Client: The target is chorismate mutase from Eubacteriaceae: MSELDLSEIREEIDRIDRQMIALFQKRLDCVCDVARYKHANGLPIFDETREKAVIAKRQAQVEPEIKAAVGQFMQAVMDTCKLVEADVIDQLEKFH

The starting antibody Fv, numbered sequentially along each chain, is: VH: EVQLVESGGGLVKPGGSLKLSCAASGFDFEDNSFSWVRQTPEKRLEWVAMIHRFIGGTYYPDSVKGRFTISRDNAKNTLYLQMSSLRSEDTAMYYCARTFLFLAFDYWGQGTLVTVSS VL: DIQMTQSPASQSASLGESVTITCLASQTVYFFLAWYQQKPGKSPQLLIYAYTSLADGVPSRFSGSGSGTKFSFKISSLQAEDFVSYYCQQGLLPPITFGGGTKLEIK

Structure prediction before any mutation:
Amino acid sequence: MSELDLSEIREEIDRIDRQMIALFQKRLDCVCDVARYKHANGLPIFDETREKAVIAKRQAQVEPEIKAAVGQFMQAVMDTCKLVEADVIDQLEKFH
Amino acid sequence: EVQLVESGGGLVKPGGSLKLSCAASGFDFEDNSFSWVRQTPEKRLEWVAMIHRFIGGTYYPDSVKGRFTISRDNAKNTLYLQMSSLRSEDTAMYYCARTFLFLAFDYWGQGTLVTVSS
Amino acid sequence: DIQMTQSPASQSASLGESVTITCLASQTVYFFLAWYQQKPGKSPQLLIYAYTSLADGVPSRFSGSGSGTKFSFKISSLQAEDFVSYYCQQGLLPPITFGGGTKLEIK
């Protein structure tokens, strides 16, 4: 009854991963819109102050024991999104 | 079930005006971006307007900029396209479409026909 | 503006065959490419977004591939309902633009 079943655990992780990927795609879509906005208004891609604020805000939403893990997670998500943002802006600059 | 239903198409003379509506149901209207896409008699698909979710930033191609205005009424779950200074080349089937990831369009209405003719 | 050049404009094929439709962008559109199916008298329906991702409910016989400026759309094992029109679309930069379409006809 309380025994772990690796197959069942992996199925649950797979379900969670599908949801995480769907939300990541939505986040990335928003980041692409930010890139278009920044390009249209001549704003810099990177905003270190904004990134630190986002990480701190997400860490405030969780228990102390996992704040460090949430910080690392959010940093990785934002670093990945910044790569796509930079690519989009590079493509936009080839027009002007 | 996601539904988009256009209305307001018809026959109009060059230089005239027409307002299209798109009634949406089955999803959170306010949290979604929308576009108007038209299909010409030659079957070419042409994007003509987009309105972004929440704040409602709007975008247009040069061919309609200044003549067409996209708007939304979040309380009524309705998208609009105000068209003015219509030209014969604006003759098309007009679809409203929900903007999906990466500016794809995942749901389209049935369309409403606009004919601009003398 | 990013121009999308779709080829061929029409294609004949038999049931059970495979076909490939090509879309060329005038500049890189990165991964921002979608494919649509349109049946006569109906509105377009999304098949593929992000150049390879199947929309919900789309059969696996449809697939997309390519990179940057050259994209391919493949239908494996053609079925009767597949003999309709197809369009590509770039979503990188407004104005959002579509290919000219491909009409697939049964031989």

Consultant: All structures and effects of sequence changes here are inferred by computation, not measured.

Client: VH F102 contacts target L28 and D29, VL Q27 meets target F95, and VL Y30 hydrogen-bonds to target D87. Is VH F102D + VL Q27I + VL Y30N a predicted upgrade or downgrade?

Consultant: A downgrade, with no reliable pose. Aspartate beside target D29 may be repelled, though any of these replacements could contribute.

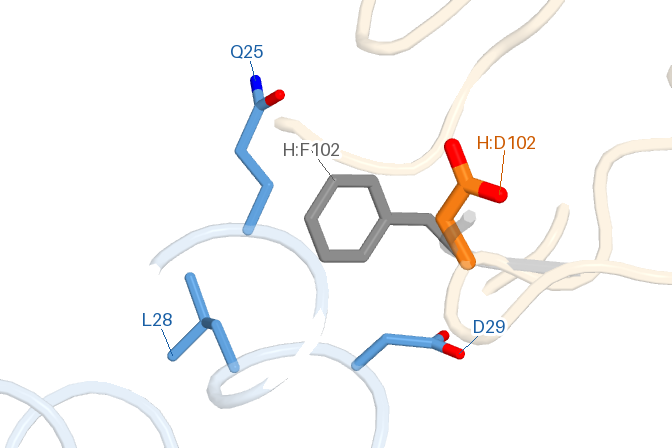
VH F102D overlaid on the earlier pose near target L28 and D29, with old side chains gray, new ones orange and target residues blue. Here and below, any dashes link polar atoms that lie close in one sampled model; the text counts only contacts that most of the models share.

Client: VL T28 touches target Q91, and VL Y30 bonds to target D87. Tell me whether VL T28V + Y30L gains or loses predicted affinity.

Consultant: It gains, becoming the template. Valine keeps the Q91 contact, while leucine gives up the hydrogen bond but lies against target D87, V88 and Q91. Broader nonpolar packing probably outweighs that bond.

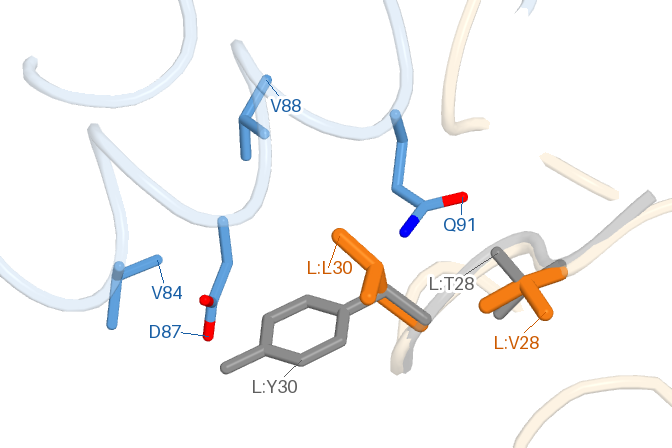
VL T28V + Y30L beside target D87, V88 and Q91.

Client: VH L103 rests against target R36; VH F34 and VL I96 have no lasting target contact. Would VH F34L + VH L103Y + VL I96L bind better or worse than the template?

Consultant: Better, by prediction, so all three carry forward. Tyrosine still meets R36 and adds a hydrogen bond to target D33. That is the likeliest cause, since neither new leucine engages the target.

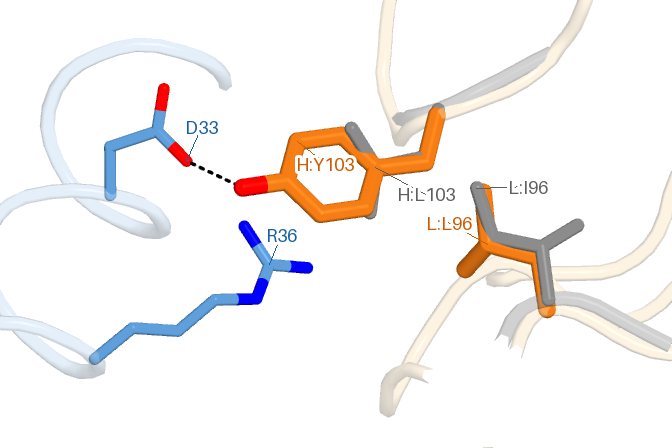
VH L103Y and VL I96L, with target D33 and R36.

Client: VH Y103 contacts target D33 and R36. VL L92 meets target R36, V88 and Q91, and VL L93 meets target L92 and F95. Explain whether VH Y103R + VL L92F + VL L93V gains or loses affinity.

Consultant: It loses heavily in the prediction, leaving no dependable pose. Arginine may repel target R36, or phenylalanine may crowd its neighbors.

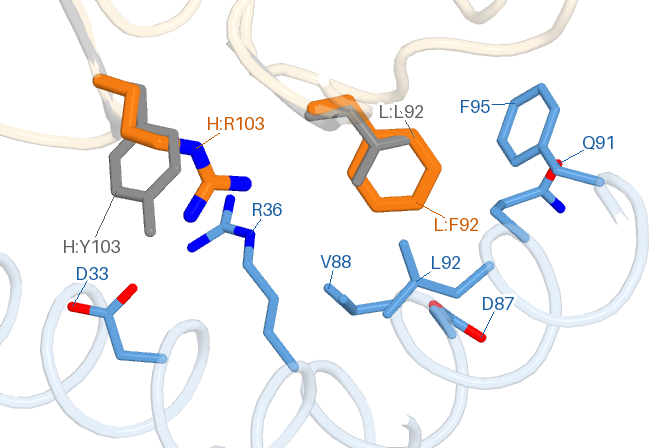
VH Y103R and VL L92F overlaid on the earlier pose near target D33, R36 and Q91.

Client: VL V28 touches target Q91. Does V28I improve recognition?

Consultant: No; predicted recognition is about the same, so valine stays. Isoleucine also touches Q91, and VL Y49 gains a hydrogen bond to target Q25. The extra carbon apparently adds little.

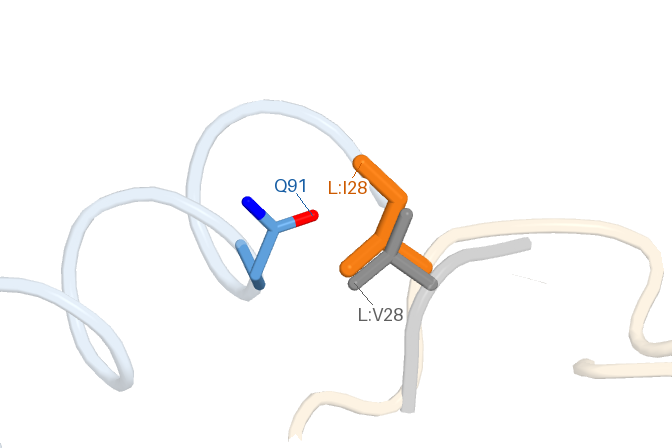
VL V28I beside target Q91.

Client: VH F54 grazes target C30, VH Y103 contacts target D33 and R36, and VL F32 lies against target C32 and V88. Is VH F54V + VH Y103S + VL F32L an upgrade or a downgrade?

Consultant: A predicted downgrade. Valine loses contact, serine lacks the D33 bond, and leucine only brushes C32 and R36. The smaller side chains probably leave gaps.

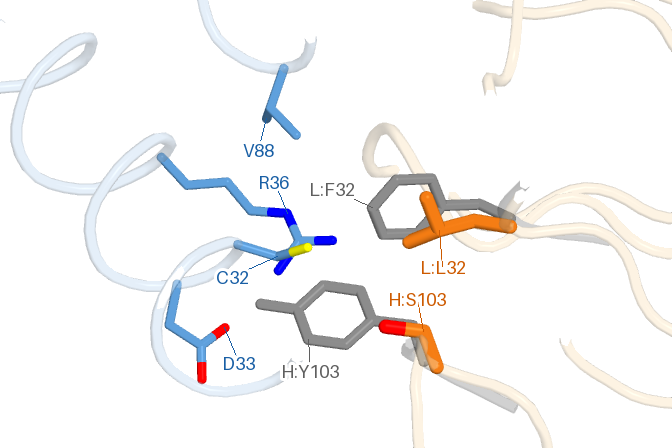
VH Y103S and VL F32L near target C32, D33, R36 and V88.

Client: From those same phenylalanines, by target C30 and by C32 and V88, tell me whether VH F54E + VL F32Y gains or loses affinity.

Consultant: The predicted loss is large, and the pose becomes uncertain. Glutamate may be unwelcome near target D29 and D33, or the hydroxyl may suit a nonpolar patch poorly.

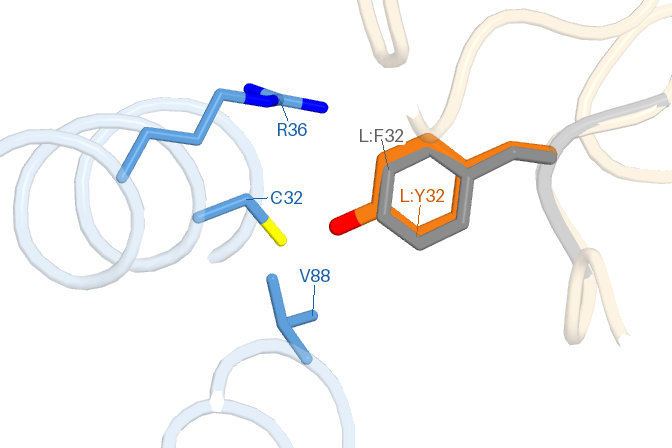
VL F32Y overlaid on the earlier pose near target C32, R36 and V88.

Client: VH L101 lies along target Q25, K26 and D29, and VL V28 touches target Q91. Would VH L101Y + VL V28Q bind better or worse?

Consultant: Much worse in the model, with no trustworthy pose. Tyrosine may be too bulky against that helix, though glutamine could also be responsible.

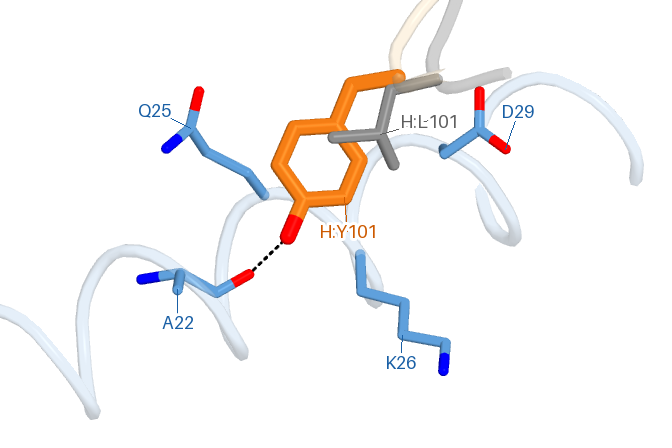
VH L101Y near target Q25, K26 and D29.

Client: VH F102 contacts target Q25, L28 and D29, with a backbone hydrogen bond to D29. VL V28 meets target Q91. Explain whether VH F102H + VL V28A gains or loses affinity.

Consultant: Predicted affinity falls sharply, and no pose is convincing. Polar histidine may cover L28 poorly, while alanine offers less packing surface.

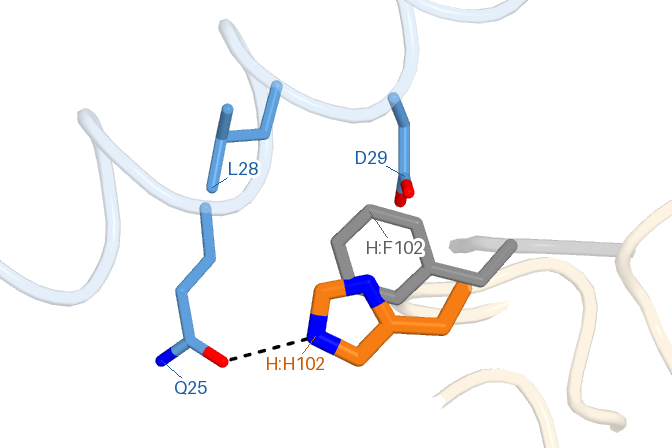
VH F102H near target Q25, L28 and D29.

Client: VL T52 makes no regular target contact, and VL L93 touches target L92 and F95. Does VL T52S + L93V improve recognition?

Consultant: Yes, predicted recognition improves, and both enter the template. Valine keeps the same partners and serine has none, so contacts don't explain the gain. It does suggest L93V was not the main problem earlier.

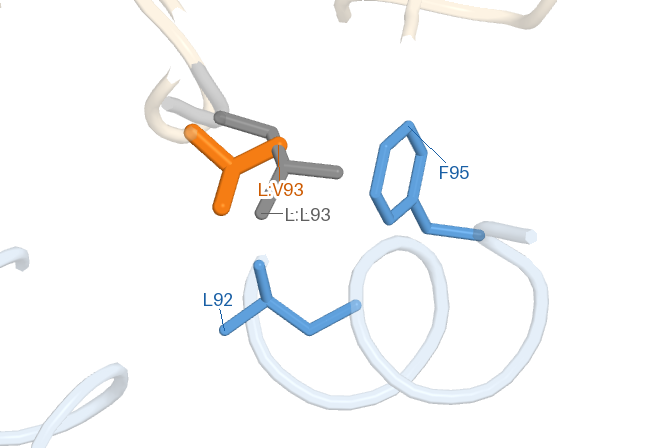
VL L93V beside target L92 and F95.

Client: VH G57 has no stable target contact, and VL V28 touches target Q91. Is VH G57E + VL V28T an upgrade or a downgrade?

Consultant: A predicted downgrade. Threonine still meets Q91, glutamate makes no lasting contact, and VL Y49 now touches target Q25. Position 28 may prefer a nonpolar side chain, or the VH loop may need glycine's flexibility.

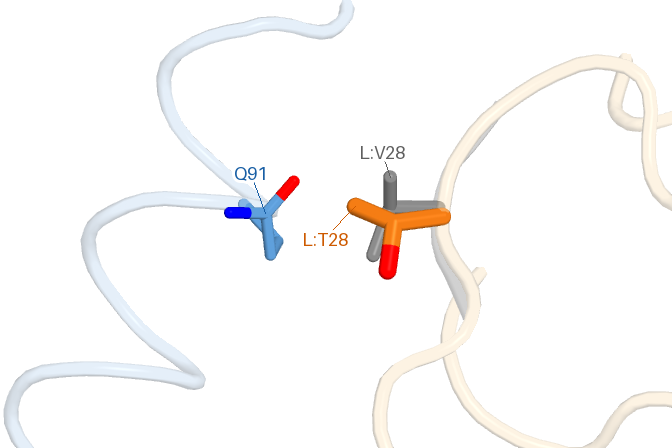
VL V28T beside target Q91.

Client: VH F102 sits against target L28 and D29. Tell me whether F102L gains or loses affinity.

Consultant: It loses a great deal of predicted affinity, and no reliable pose remains. This replacement stands alone, so hydrophobicity seems insufficient: the site probably needs phenylalanine's broad, flat ring.

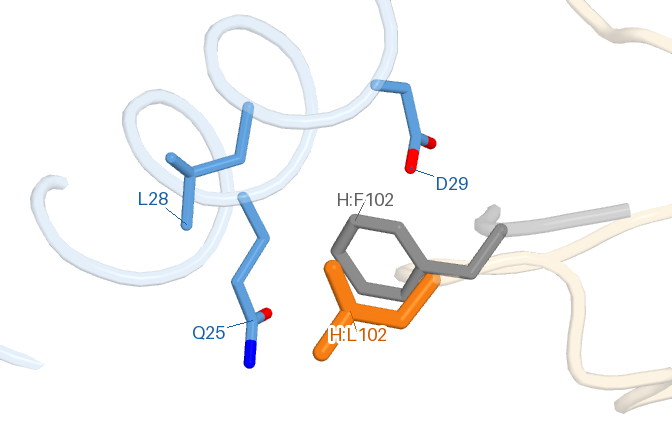
VH F102L near target Q25, L28 and D29.

Client: VH N32 has no sustained target contact. VL L30 meets target D87, V88 and Q91, and VL F32 meets target C32 and V88. Would VH N32D + VL L30Y + VL F32M bind better or worse?

Consultant: Far worse, by prediction. Tyrosine regains the D87 bond but misses Q91, methionine misses V88, and VL F31 leaves target V84. Aspartate stays out of contact. Although VH R53 gains a salt bridge to target D29, the lost packing probably matters more.

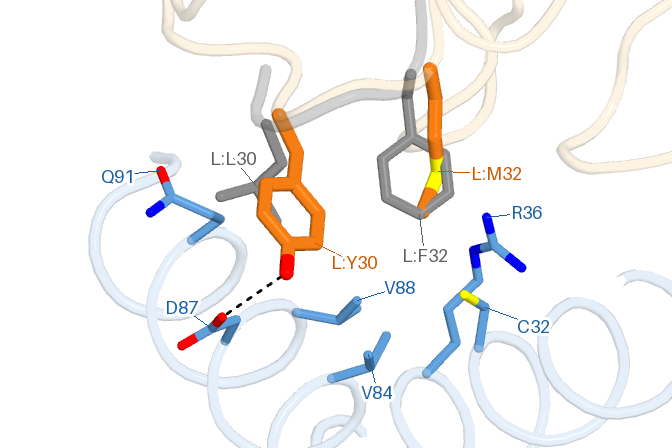
VL L30Y + F32M near target C32, D87, V88 and Q91.

Client: VH I55 makes no persistent target contact. Explain whether I55G gains or loses affinity.

Consultant: It gains predicted affinity and becomes the template. Glycine makes no contact either, but VH R53 forms a salt bridge with target D29, while VH H52 loses its packing against target D33. A more flexible loop may let the arginine reach.

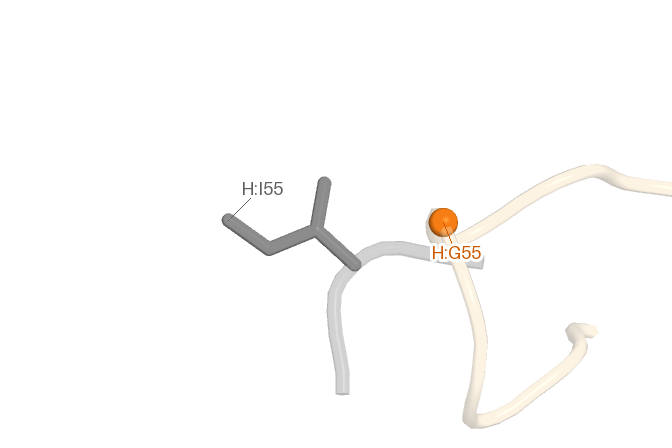
VH I55G, with no target residue close enough to draw.

Client: VH F102 contacts target L28, D29 and C32; VH Y103, target D33 and R36; and VL L30, target D87, V88 and Q91. Does VH F102P + VH Y103H + VL L30E improve recognition?

Consultant: No, predicted recognition worsens greatly, without a credible pose. Proline removes the aromatic ring and constrains the backbone, histidine may fall short of D33, and glutamate may repel D87.

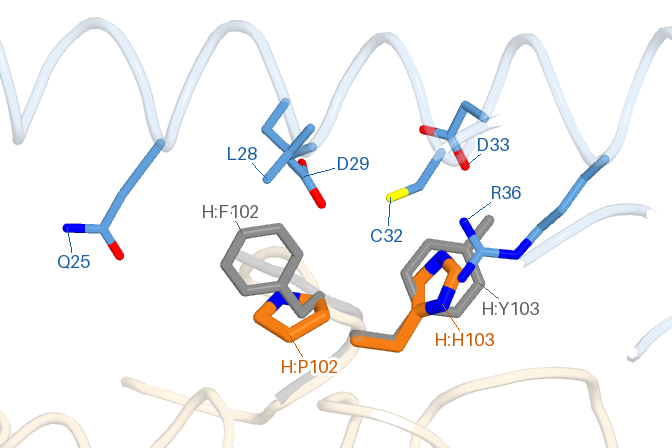
VH F102P + Y103H overlaid on the earlier pose near target L28, D29, D33 and R36.

Client: VH R53 pairs with target D29, VH F100 grazes that residue, and VL V28 touches target Q91. Is VH R53V + VH F100R + VL V28N an upgrade or a downgrade?

Consultant: A large predicted downgrade. Asparagine keeps Q91, but the salt bridge disappears and the new arginine sits near positively charged target K26. VH L101 trades its packing for a backbone hydrogen bond to D29. Both charge changes plausibly hurt.

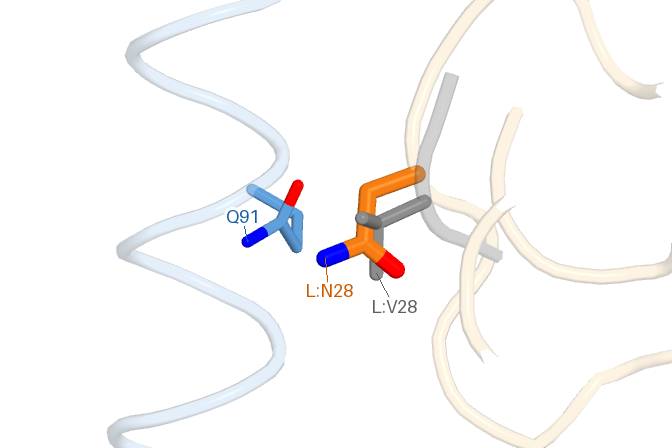
VL V28N beside target Q91.

Client: Which design comes out best?

Consultant: The template carrying VH F34L + I55G + L103Y and VL T28V + Y30L + T52S + L93V + I96L. It is confidently modelled and predicted to bind far better than the start: VH: EVQLVESGGGLVKPGGSLKLSCAASGFDFEDNSLSWVRQTPEKRLEWVAMIHRFGGGTYYPDSVKGRFTISRDNAKNTLYLQMSSLRSEDTAMYYCARTFLFYAFDYWGQGTLVTVSS VL: DIQMTQSPASQSASLGESVTITCLASQVVLFFLAWYQQKPGKSPQLLIYAYSSLADGVPSRFSGSGSGTKFSFKISSLQAEDFVSYYCQQGLVPPLTFGGGTKLEIK

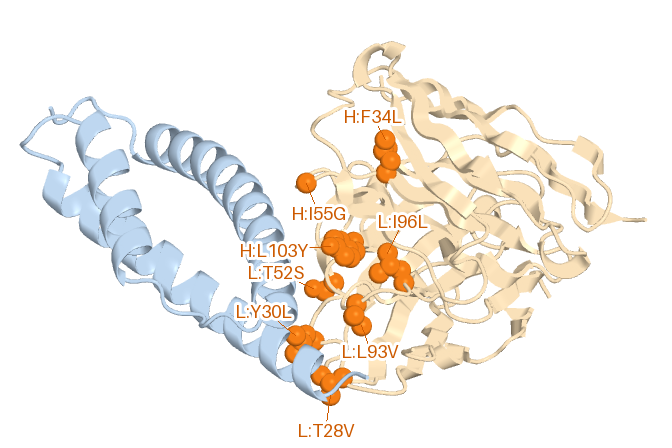
The final complex, with target pale blue, binder pale orange and changed side chains as orange spheres.

Client: What does this target want from a binder?

Consultant: The predictions favor VH F102 against target L28, D29 and C32, the best-supported requirement, flanked by leucine at VH 101 and tyrosine at VH 103, which bonds to target D33. They favor VH R53 pairing with target D29, apparently helped by glycine at VH 55.

In VL, they favor nonpolar packing: valine or isoleucine at 28, leucine at 30 and phenylalanine at 32 across target C32, D87, V88 and Q91, and valine at 93 against target L92 and F95. The backbone of VL G91 and L92 hydrogen-bonds to target R36.

They argue against replacing VH F102 and, less certainly because those replacements came in groups, against shrinking the other contacting aromatics or placing like charges beside target K26, D29, R36 or D87.